User: What is the target, and where does the antibody meet it?

Target sequence: MVMTLDQLPKSQPSVIKAINTENVPLKLIEIGCMAGNIVEVLQVAPLADPIYIKVNDSFMSIRRDLAEQIEVELI

Starting antibody Fv: VH: QVQLVQSGGEVKKPGASVKVSCKASGYIFDDYAISWVRQAPGQGLEWMGWIVPGIGLTNYEQKFQGRVTMTTDTSTGTAYMELRSLTSDDTAVYYCARLGDSDEGFSVGTRMDVWGQGTTVTVSS VL: DIQLTQSPDSLAVSLGERATINCKSSQSIDQNIFGFKLLAWYQQKPGQPPKLLIYWASTRASGVPDRFSGSGSGTDFTLTISSLQAEDVAVYYCQQSFKMTFTFGGGTKVDIK

Structure prediction before any mutation:
Amino acid sequence: MVMTLDQLPKSQPSVIKAINTENVPLKLIEIGCMAGNIVEVLQVAPLADPIYIKVNDSFMSIRRDLAEQIEVELI
Amino acid sequence: QVQLVQSGGEVKKPGASVKVSCKASGYIFDDYAISWVRQAPGQGLEWMGWIVPGIGLTNYEQKFQGRVTMTTDTSTGTAYMELRSLTSDDTAVYYCARLGDSDEGFSVGTRMDVWGQGTTVTVSS
Amino acid sequence: DIQLTQSPDSLAVSLGERATINCKSSQSIDQNIFGFKLLAWYQQKPGQPPKLLIYWASTRASGVPDRFSGSGSGTDFTLTISSLQAEDVAVYYCQQSFKMTFTFGGGTKVDIK
Repeated sequence: MVMTLDQLPKSQPSVIKAINTENVPLKLIEIGCMAGNIVEVLQVAPLADPIYIKVNDSFMSIRRDLAEQIEVELI
Repeated sequence: QVQLVQSGGEVKKPGASVKVSCKASGYIFDDYAISWVRQAPGQGLEWMGWIVPGIGLTNYEQKFQGRVTMTTDTSTGTAYMELRSLTSDDTAVYYCARLGDSDEGFSVGTRMDVWGQGTTVTVSS
Repeated sequence: DIQLTQSPDSLAVSLGERATINCKSSQSIDQNIFGFKLLAWYQQKPGQPPKLLIYWASTRASGVPDRFSGSGSGTDFTLTISSLQAEDVAVYYCQQSFKMTFTFGGGTKVDIK
């Protein structure tokens, strides 16, 4: 099942399938948010933004408008 | 201007607990985790753990597991660290620090970019 | 359990000369297929909190002078101060962030010779 990262349930490891490189900062890609890498949502802030994720064993927070640019597929 | 302002120094007896506060301002508190680091006199830096604001995912260093509790109050933008069962080995300056860098809609928890001024905790009999 | 070993423990360098600080990790801290390097460097002056200098091994934090540079990969990392200034007298710490946990090196004290 393919969805965007902002729709991914907590604790569900998934593979990044695609990222809209025109709408995301290059630095996000450089830290490993790109196709083929594993992502997992750790927690969502109380107001539903930002989303706290693990990407390849690195912790980060990401706002929903960037997470919408990242397609994921459940493992 | 991004700032972390910590509570004042404390003197405690062995066996007591201490709770240090860290008030954040100048940024969106929920966007960043808060890390706690201590430094004993004349010694290096020792990471204690981090907390994600809100309902609060935590990750404690194994040495402190069971003795430390980290919490946040998102309505005031304040992080707290409580250390229990104090001994003289816990005498140190305790720092809070924001995990990540600013801006662009994401923050990576690989570094501590803004630090509080430190809170001296002295444990003596 | 990743341990960081800094060397030397202290070093004295003449004003305007090059200072080199080494940090060695007990295992590789390159995190993914792109060699993402999970090492940061901090400066701490007496009575002050640490200040971030370098992250991801070689990226300077905002406002950090060009004379500070970082390099390295895998287990071996270096902080270089190309031309030591009086205000650079401090203790320097490396820090790793592998698997969302953090370890600091023991510190390197830099003084003017």

Model: The target is a ferrous iron transporter FeoA-like domain-containing protein from Flavobacteriaceae. Its site includes a helix bearing Lys27 and Ile31, strands bearing Tyr52 and Phe59 through Ile62, and nearby loops. Numbering is sequential along each chain and follows no antibody scheme. All structures, and all judgments of whether binding rises, falls or holds, are computed rather than measured. Each candidate is compared with the reference, the best design so far.

User: What does light p.Phe36Tyr do in CDR-L1?

Model: It ranks about level with the starting design, which stays the reference. The ring still rests on target Ile31 and now reaches Glu30. Elsewhere, heavy Asp103 gains a salt bridge to target Lys27 and heavy Val108 leaves target Met60, with no clear net benefit.

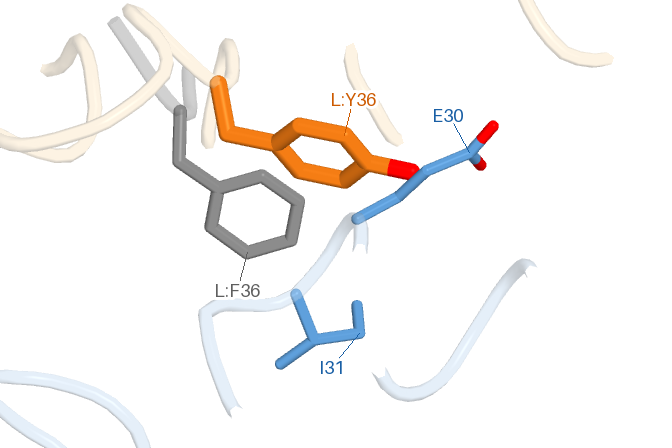
Light p.Phe36Tyr, with the old side chain gray, the new one orange, and target Glu30 and Ile31 blue. Only one of the repeated predictions is pictured each time, with dashes for its possible hydrogen bonds; the text counts only contacts that most of the models share.

User: And heavy p.Gly105Phe, in CDR-H3?

Model: This candidate ranks lower and is dropped. The glycine forms a backbone hydrogen bond with target Arg63, while the variant cannot be placed reliably. A bulky ring may not suit this part of the loop.

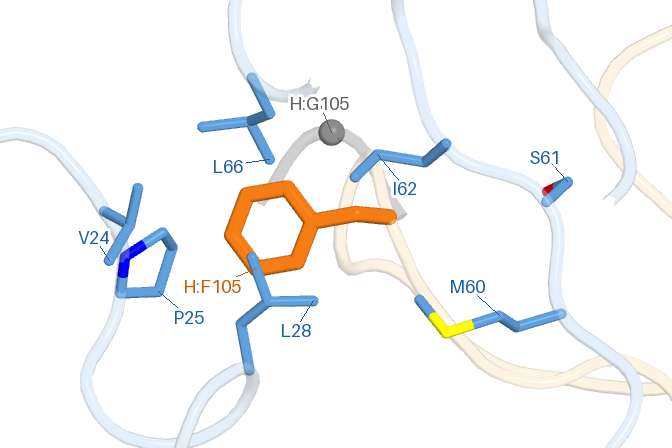
Heavy p.Gly105Phe laid onto the earlier design's pose, near target Pro25, Leu28, Ile62 and Leu66.

User: What about heavy p.Gly109Leu together with light p.Phe98Leu and p.Lys99Gln?

Model: The combination ranks higher and becomes the reference. In CDR-H3, Leu109 keeps the backbone hydrogen bond to target Phe59 and adds side-chain packing there, although heavy Ala33 loses touch with that residue. In CDR-L3, Leu98 meets target Asp57, whereas the phenylalanine had no consistent partner, and Gln99 replaces lysine's packing against Asp57 with a backbone hydrogen bond. No single substitution can take the credit.

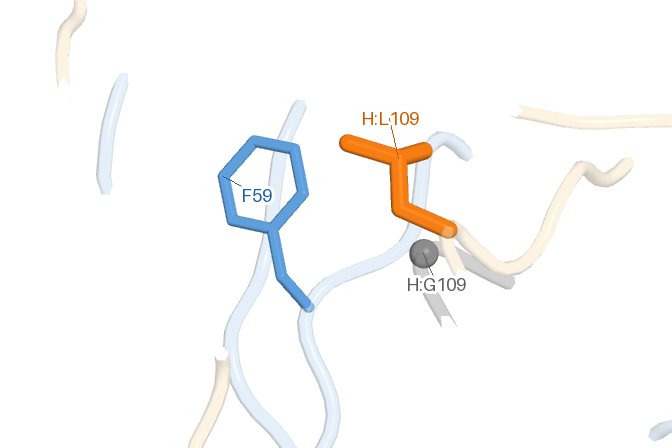
Heavy p.Gly109Leu beside target Phe59.

User: How does heavy p.Phe106Tyr fare?

Model: It ranks lower, so phenylalanine stays. That CDR-H3 ring sits among target Pro25, Lys27, Leu28, Met60, Ile62 and Leu66. This largely nonpolar pocket may tolerate a hydroxyl poorly, though the variant has no dependable pose to confirm it.

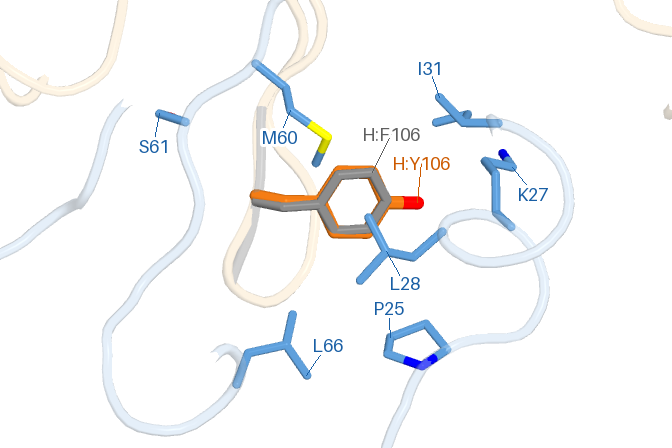
Heavy p.Phe106Tyr amid target Pro25, Leu28, Ile31, Met60 and Leu66.

User: What happens with light p.Phe102Tyr, in CDR-L3?

Model: Tyrosine ranks higher here and is kept. Phenylalanine makes no lasting target contact, and tyrosine only grazes target Phe59. The benefit may be indirect, since heavy Leu109 now reaches target Met60 and light Met100 reaches target Leu42.

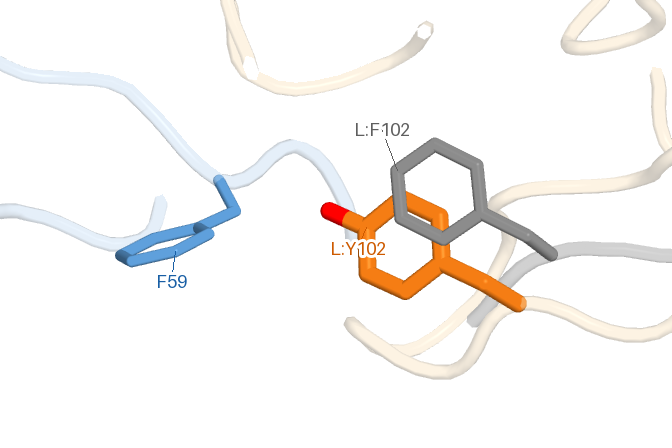
Light p.Phe102Tyr with target Phe59.

User: And heavy p.Ile55Val, in CDR-H2?

Model: The candidate ranks higher and takes over as the reference. Valine preserves isoleucine's contact with target Gln43 and adds Ala45 and Pro46. The shorter side chain perhaps lets the two loops settle closer together.

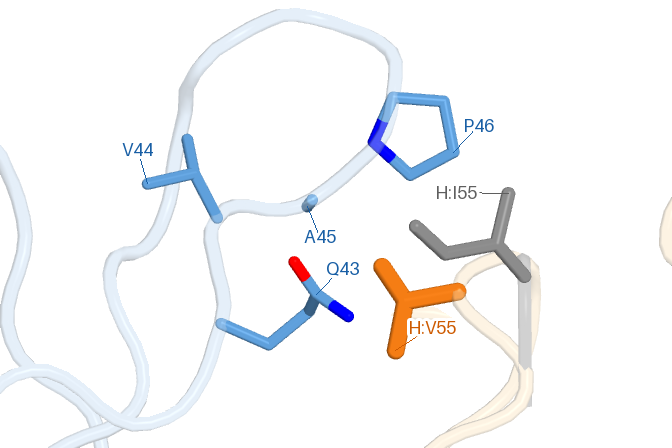
Heavy p.Ile55Val alongside target Gln43, Ala45 and Pro46.

User: What does heavy p.Asp103Asn do in CDR-H3?

Model: It ranks higher and carries forward. Aspartate's salt bridge with target Lys27 gives way to a faint touch, while light Phe34 gains contact with target Glu30. These contacts do not readily explain the improvement.

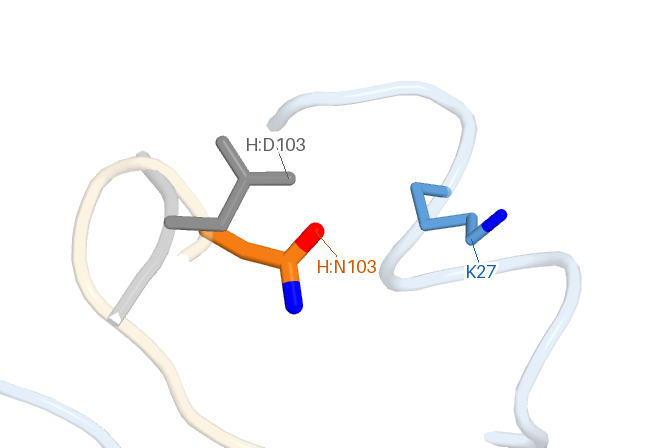
Heavy p.Asp103Asn near target Lys27.

User: How about heavy p.Val52Ser, in CDR-H2?

Model: Serine ranks far lower, and valine stays. Both touch target Tyr52, but heavy Asp30 loses its hydrogen bond to that residue and light Met100 leaves target Leu42. New contacts, from heavy Leu57 to target Tyr52 and light Gln31 to target Ser58, do not compensate. A small polar side chain probably supports this aromatic patch less well.

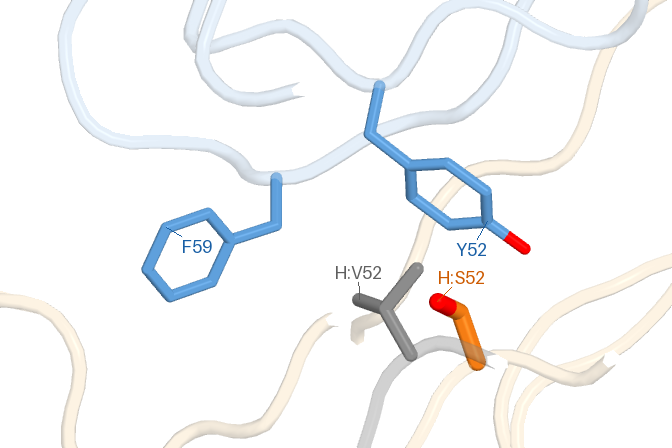
Heavy p.Val52Ser beside target Tyr52 and Phe59.

User: What comes of light p.Phe34Ser, in CDR-L1?

Model: The ranking is essentially unchanged, and the reference stands. Phenylalanine lies against target Ile29, Glu30 and Met34, whereas serine meets Ile31. Heavy Asp31 gains a hydrogen bond to target Tyr52, and heavy Val55 slips off target Pro46. The ring appears dispensable despite its contacts.

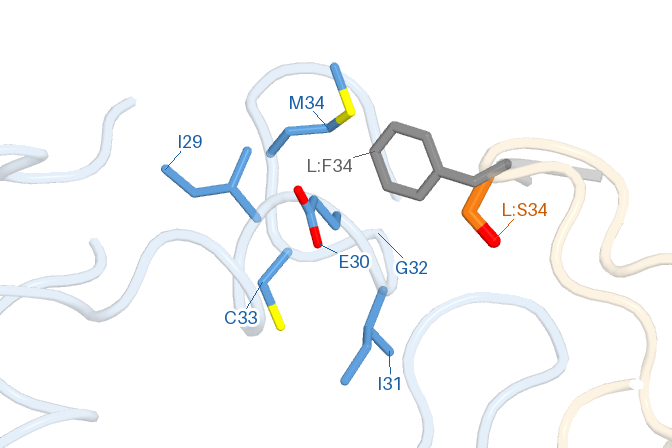
Light p.Phe34Ser with target Ile29 through Met34.

User: And heavy p.Leu109Phe?

Model: This ranks higher, giving a new reference. Phenylalanine retains leucine's backbone bond to target Phe59 and its packing against Phe59 and Met60, then extends to Tyr52 and Ser61. A broad ring plausibly covers this aromatic strand surface more fully.

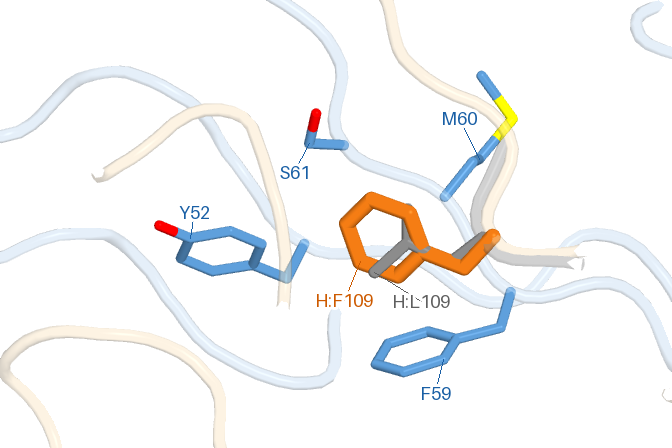
Heavy p.Leu109Phe among target Tyr52, Phe59, Met60 and Ser61.

User: What if heavy p.Asn103Asp restores the aspartate?

Model: The reversal ranks lower and is set aside. In the current reference, asparagine hydrogen-bonds to target Lys27 and lies against it, while aspartate scarcely reaches it. The modelled contacts vary with the background, but both comparisons favor the neutral amide.

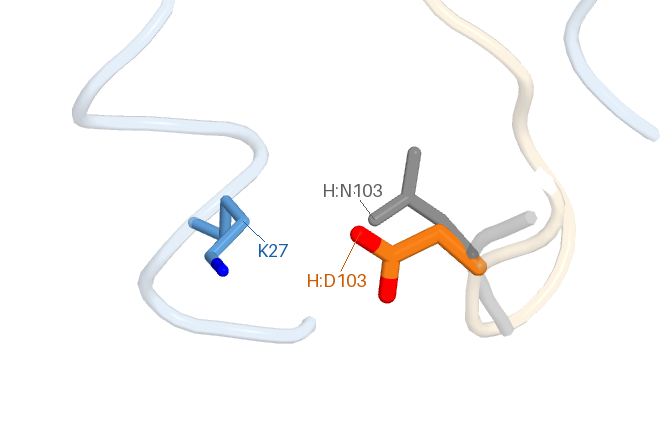
Heavy p.Asn103Asp next to target Lys27.

User: How does light p.Tyr102Lys compare?

Model: Lysine ranks lower, so tyrosine remains. The light touch on target Phe59 disappears. Heavy Asp30 and Asp31 also lose their hydrogen bonds to target Tyr52 and Ser61, and heavy Phe109 leaves target Tyr52. This suggests that the light-chain tyrosine helps position the heavy-chain loops.

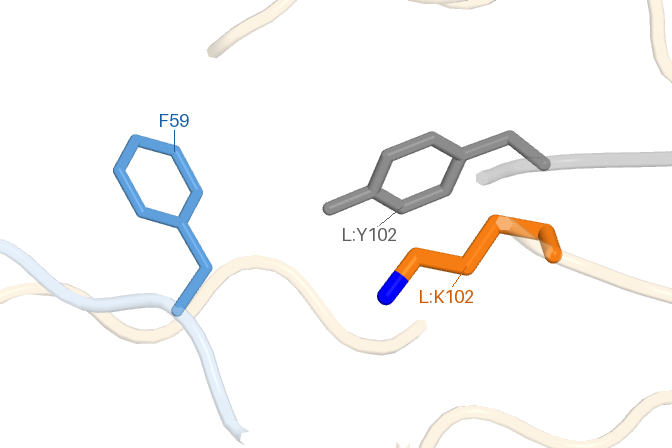
Light p.Tyr102Lys shown with target Phe59.

User: What about heavy p.Asp101His, in CDR-H3?

Model: It ranks lower and is not kept. Aspartate forms a salt bridge with target Lys27, whereas histidine finds no stable partner, and heavy Asn103 loses its hydrogen bond to that lysine too. A negative charge seems useful at this position.

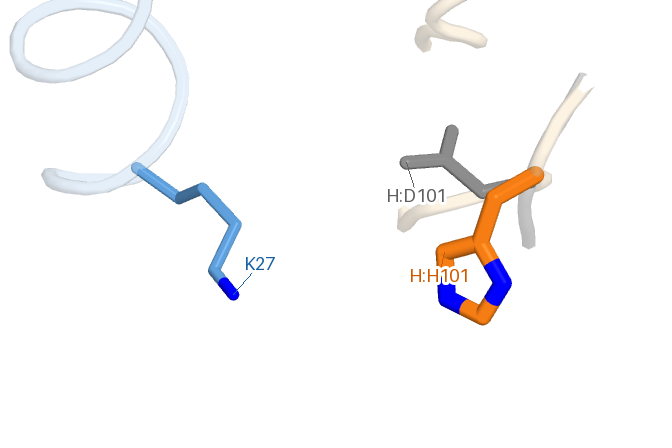
Heavy p.Asp101His near target Lys27.

User: And light p.Phe34Gly?

Model: It roughly ties with the reference, which is retained. Here phenylalanine and glycine alike only brush target Glu30. Together with the serine result, this implies that the side chain contributes little.

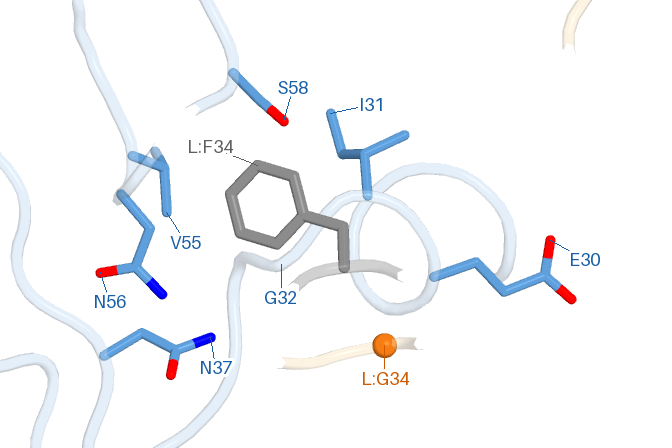
Light p.Phe34Gly with target Glu30, Ile31, Asn37 and Asn56.

User: What does heavy p.Gly105Arg do?

Model: Arginine ranks lower, leaving glycine in place. It keeps the backbone bond to target Arg63 and adds a salt bridge to Asp65 and packing against Leu66. Despite these and other gains, heavy Asp30, Asp31 and Asn103 lose their hydrogen bonds to target Tyr52, Ser61 and Lys27, respectively. As with phenylalanine, bulk here may disturb how the antibody sits.

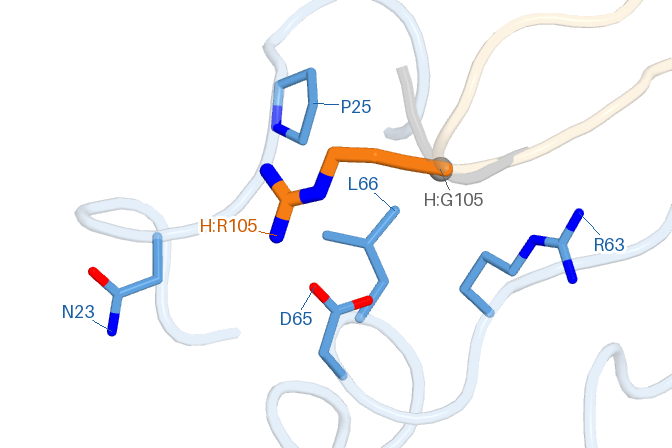
Heavy p.Gly105Arg near target Arg63, Asp65 and Leu66.

User: Which design ranks highest overall?

Model: It is this one: VH: QVQLVQSGGEVKKPGASVKVSCKASGYIFDDYAISWVRQAPGQGLEWMGWIVPGVGLTNYEQKFQGRVTMTTDTSTGTAYMELRSLTSDDTAVYYCARLGDSNEGFSVFTRMDVWGQGTTVTVSS VL: DIQLTQSPDSLAVSLGERATINCKSSQSIDQNIFGFKLLAWYQQKPGQPPKLLIYWASTRASGVPDRFSGSGSGTDFTLTISSLQAEDVAVYYCQQSLQMTYTFGGGTKVDIK

It carries heavy p.Ile55Val, p.Asp103Asn and p.Gly109Phe (by way of leucine), plus light p.Phe98Leu, p.Lys99Gln and p.Phe102Tyr. It ranks far higher than the start, and its interface is predicted with confidence.

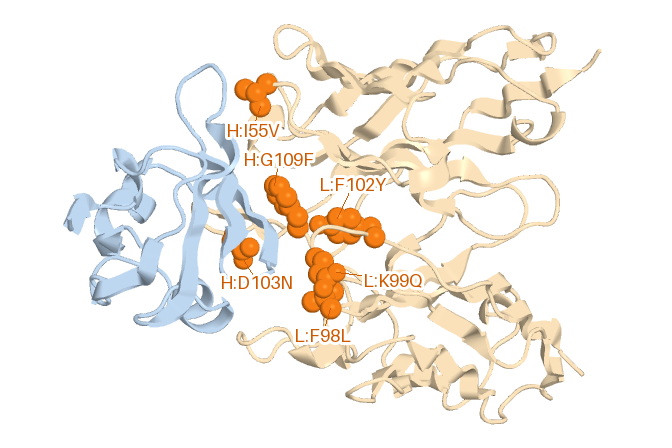
The whole complex, with the target pale blue, the antibody pale orange and side chains that differ from the start as orange spheres.

User: What does this target want from a binder?

Model: The predictions favor a CDR-H3 whose backbone pairs with the target's, joining heavy Gly105, Ser107 and Phe109 to target Arg63, Ser61 and Phe59. Heavy Phe106 fills the nonpolar pocket, while heavy Phe109 and Val52 cover target Tyr52 and Phe59. Around target Lys27, the preferred pair is an acid at heavy 101 and a neutral amide at heavy 103. Compact valine suits heavy 55, and tyrosine suits light 102, probably as a support. Light Leu98 and Gln99 are backed only as part of a combination.

The predictions disfavor bulk at heavy 105, an added hydroxyl at heavy 106, histidine at heavy 101, lysine at light 102 and especially serine at heavy 52. Light 34 and 36 tolerate the substitutions tried. Extra contacts at one position do not ensure stronger predicted binding, particularly when hydrogen bonds elsewhere are lost.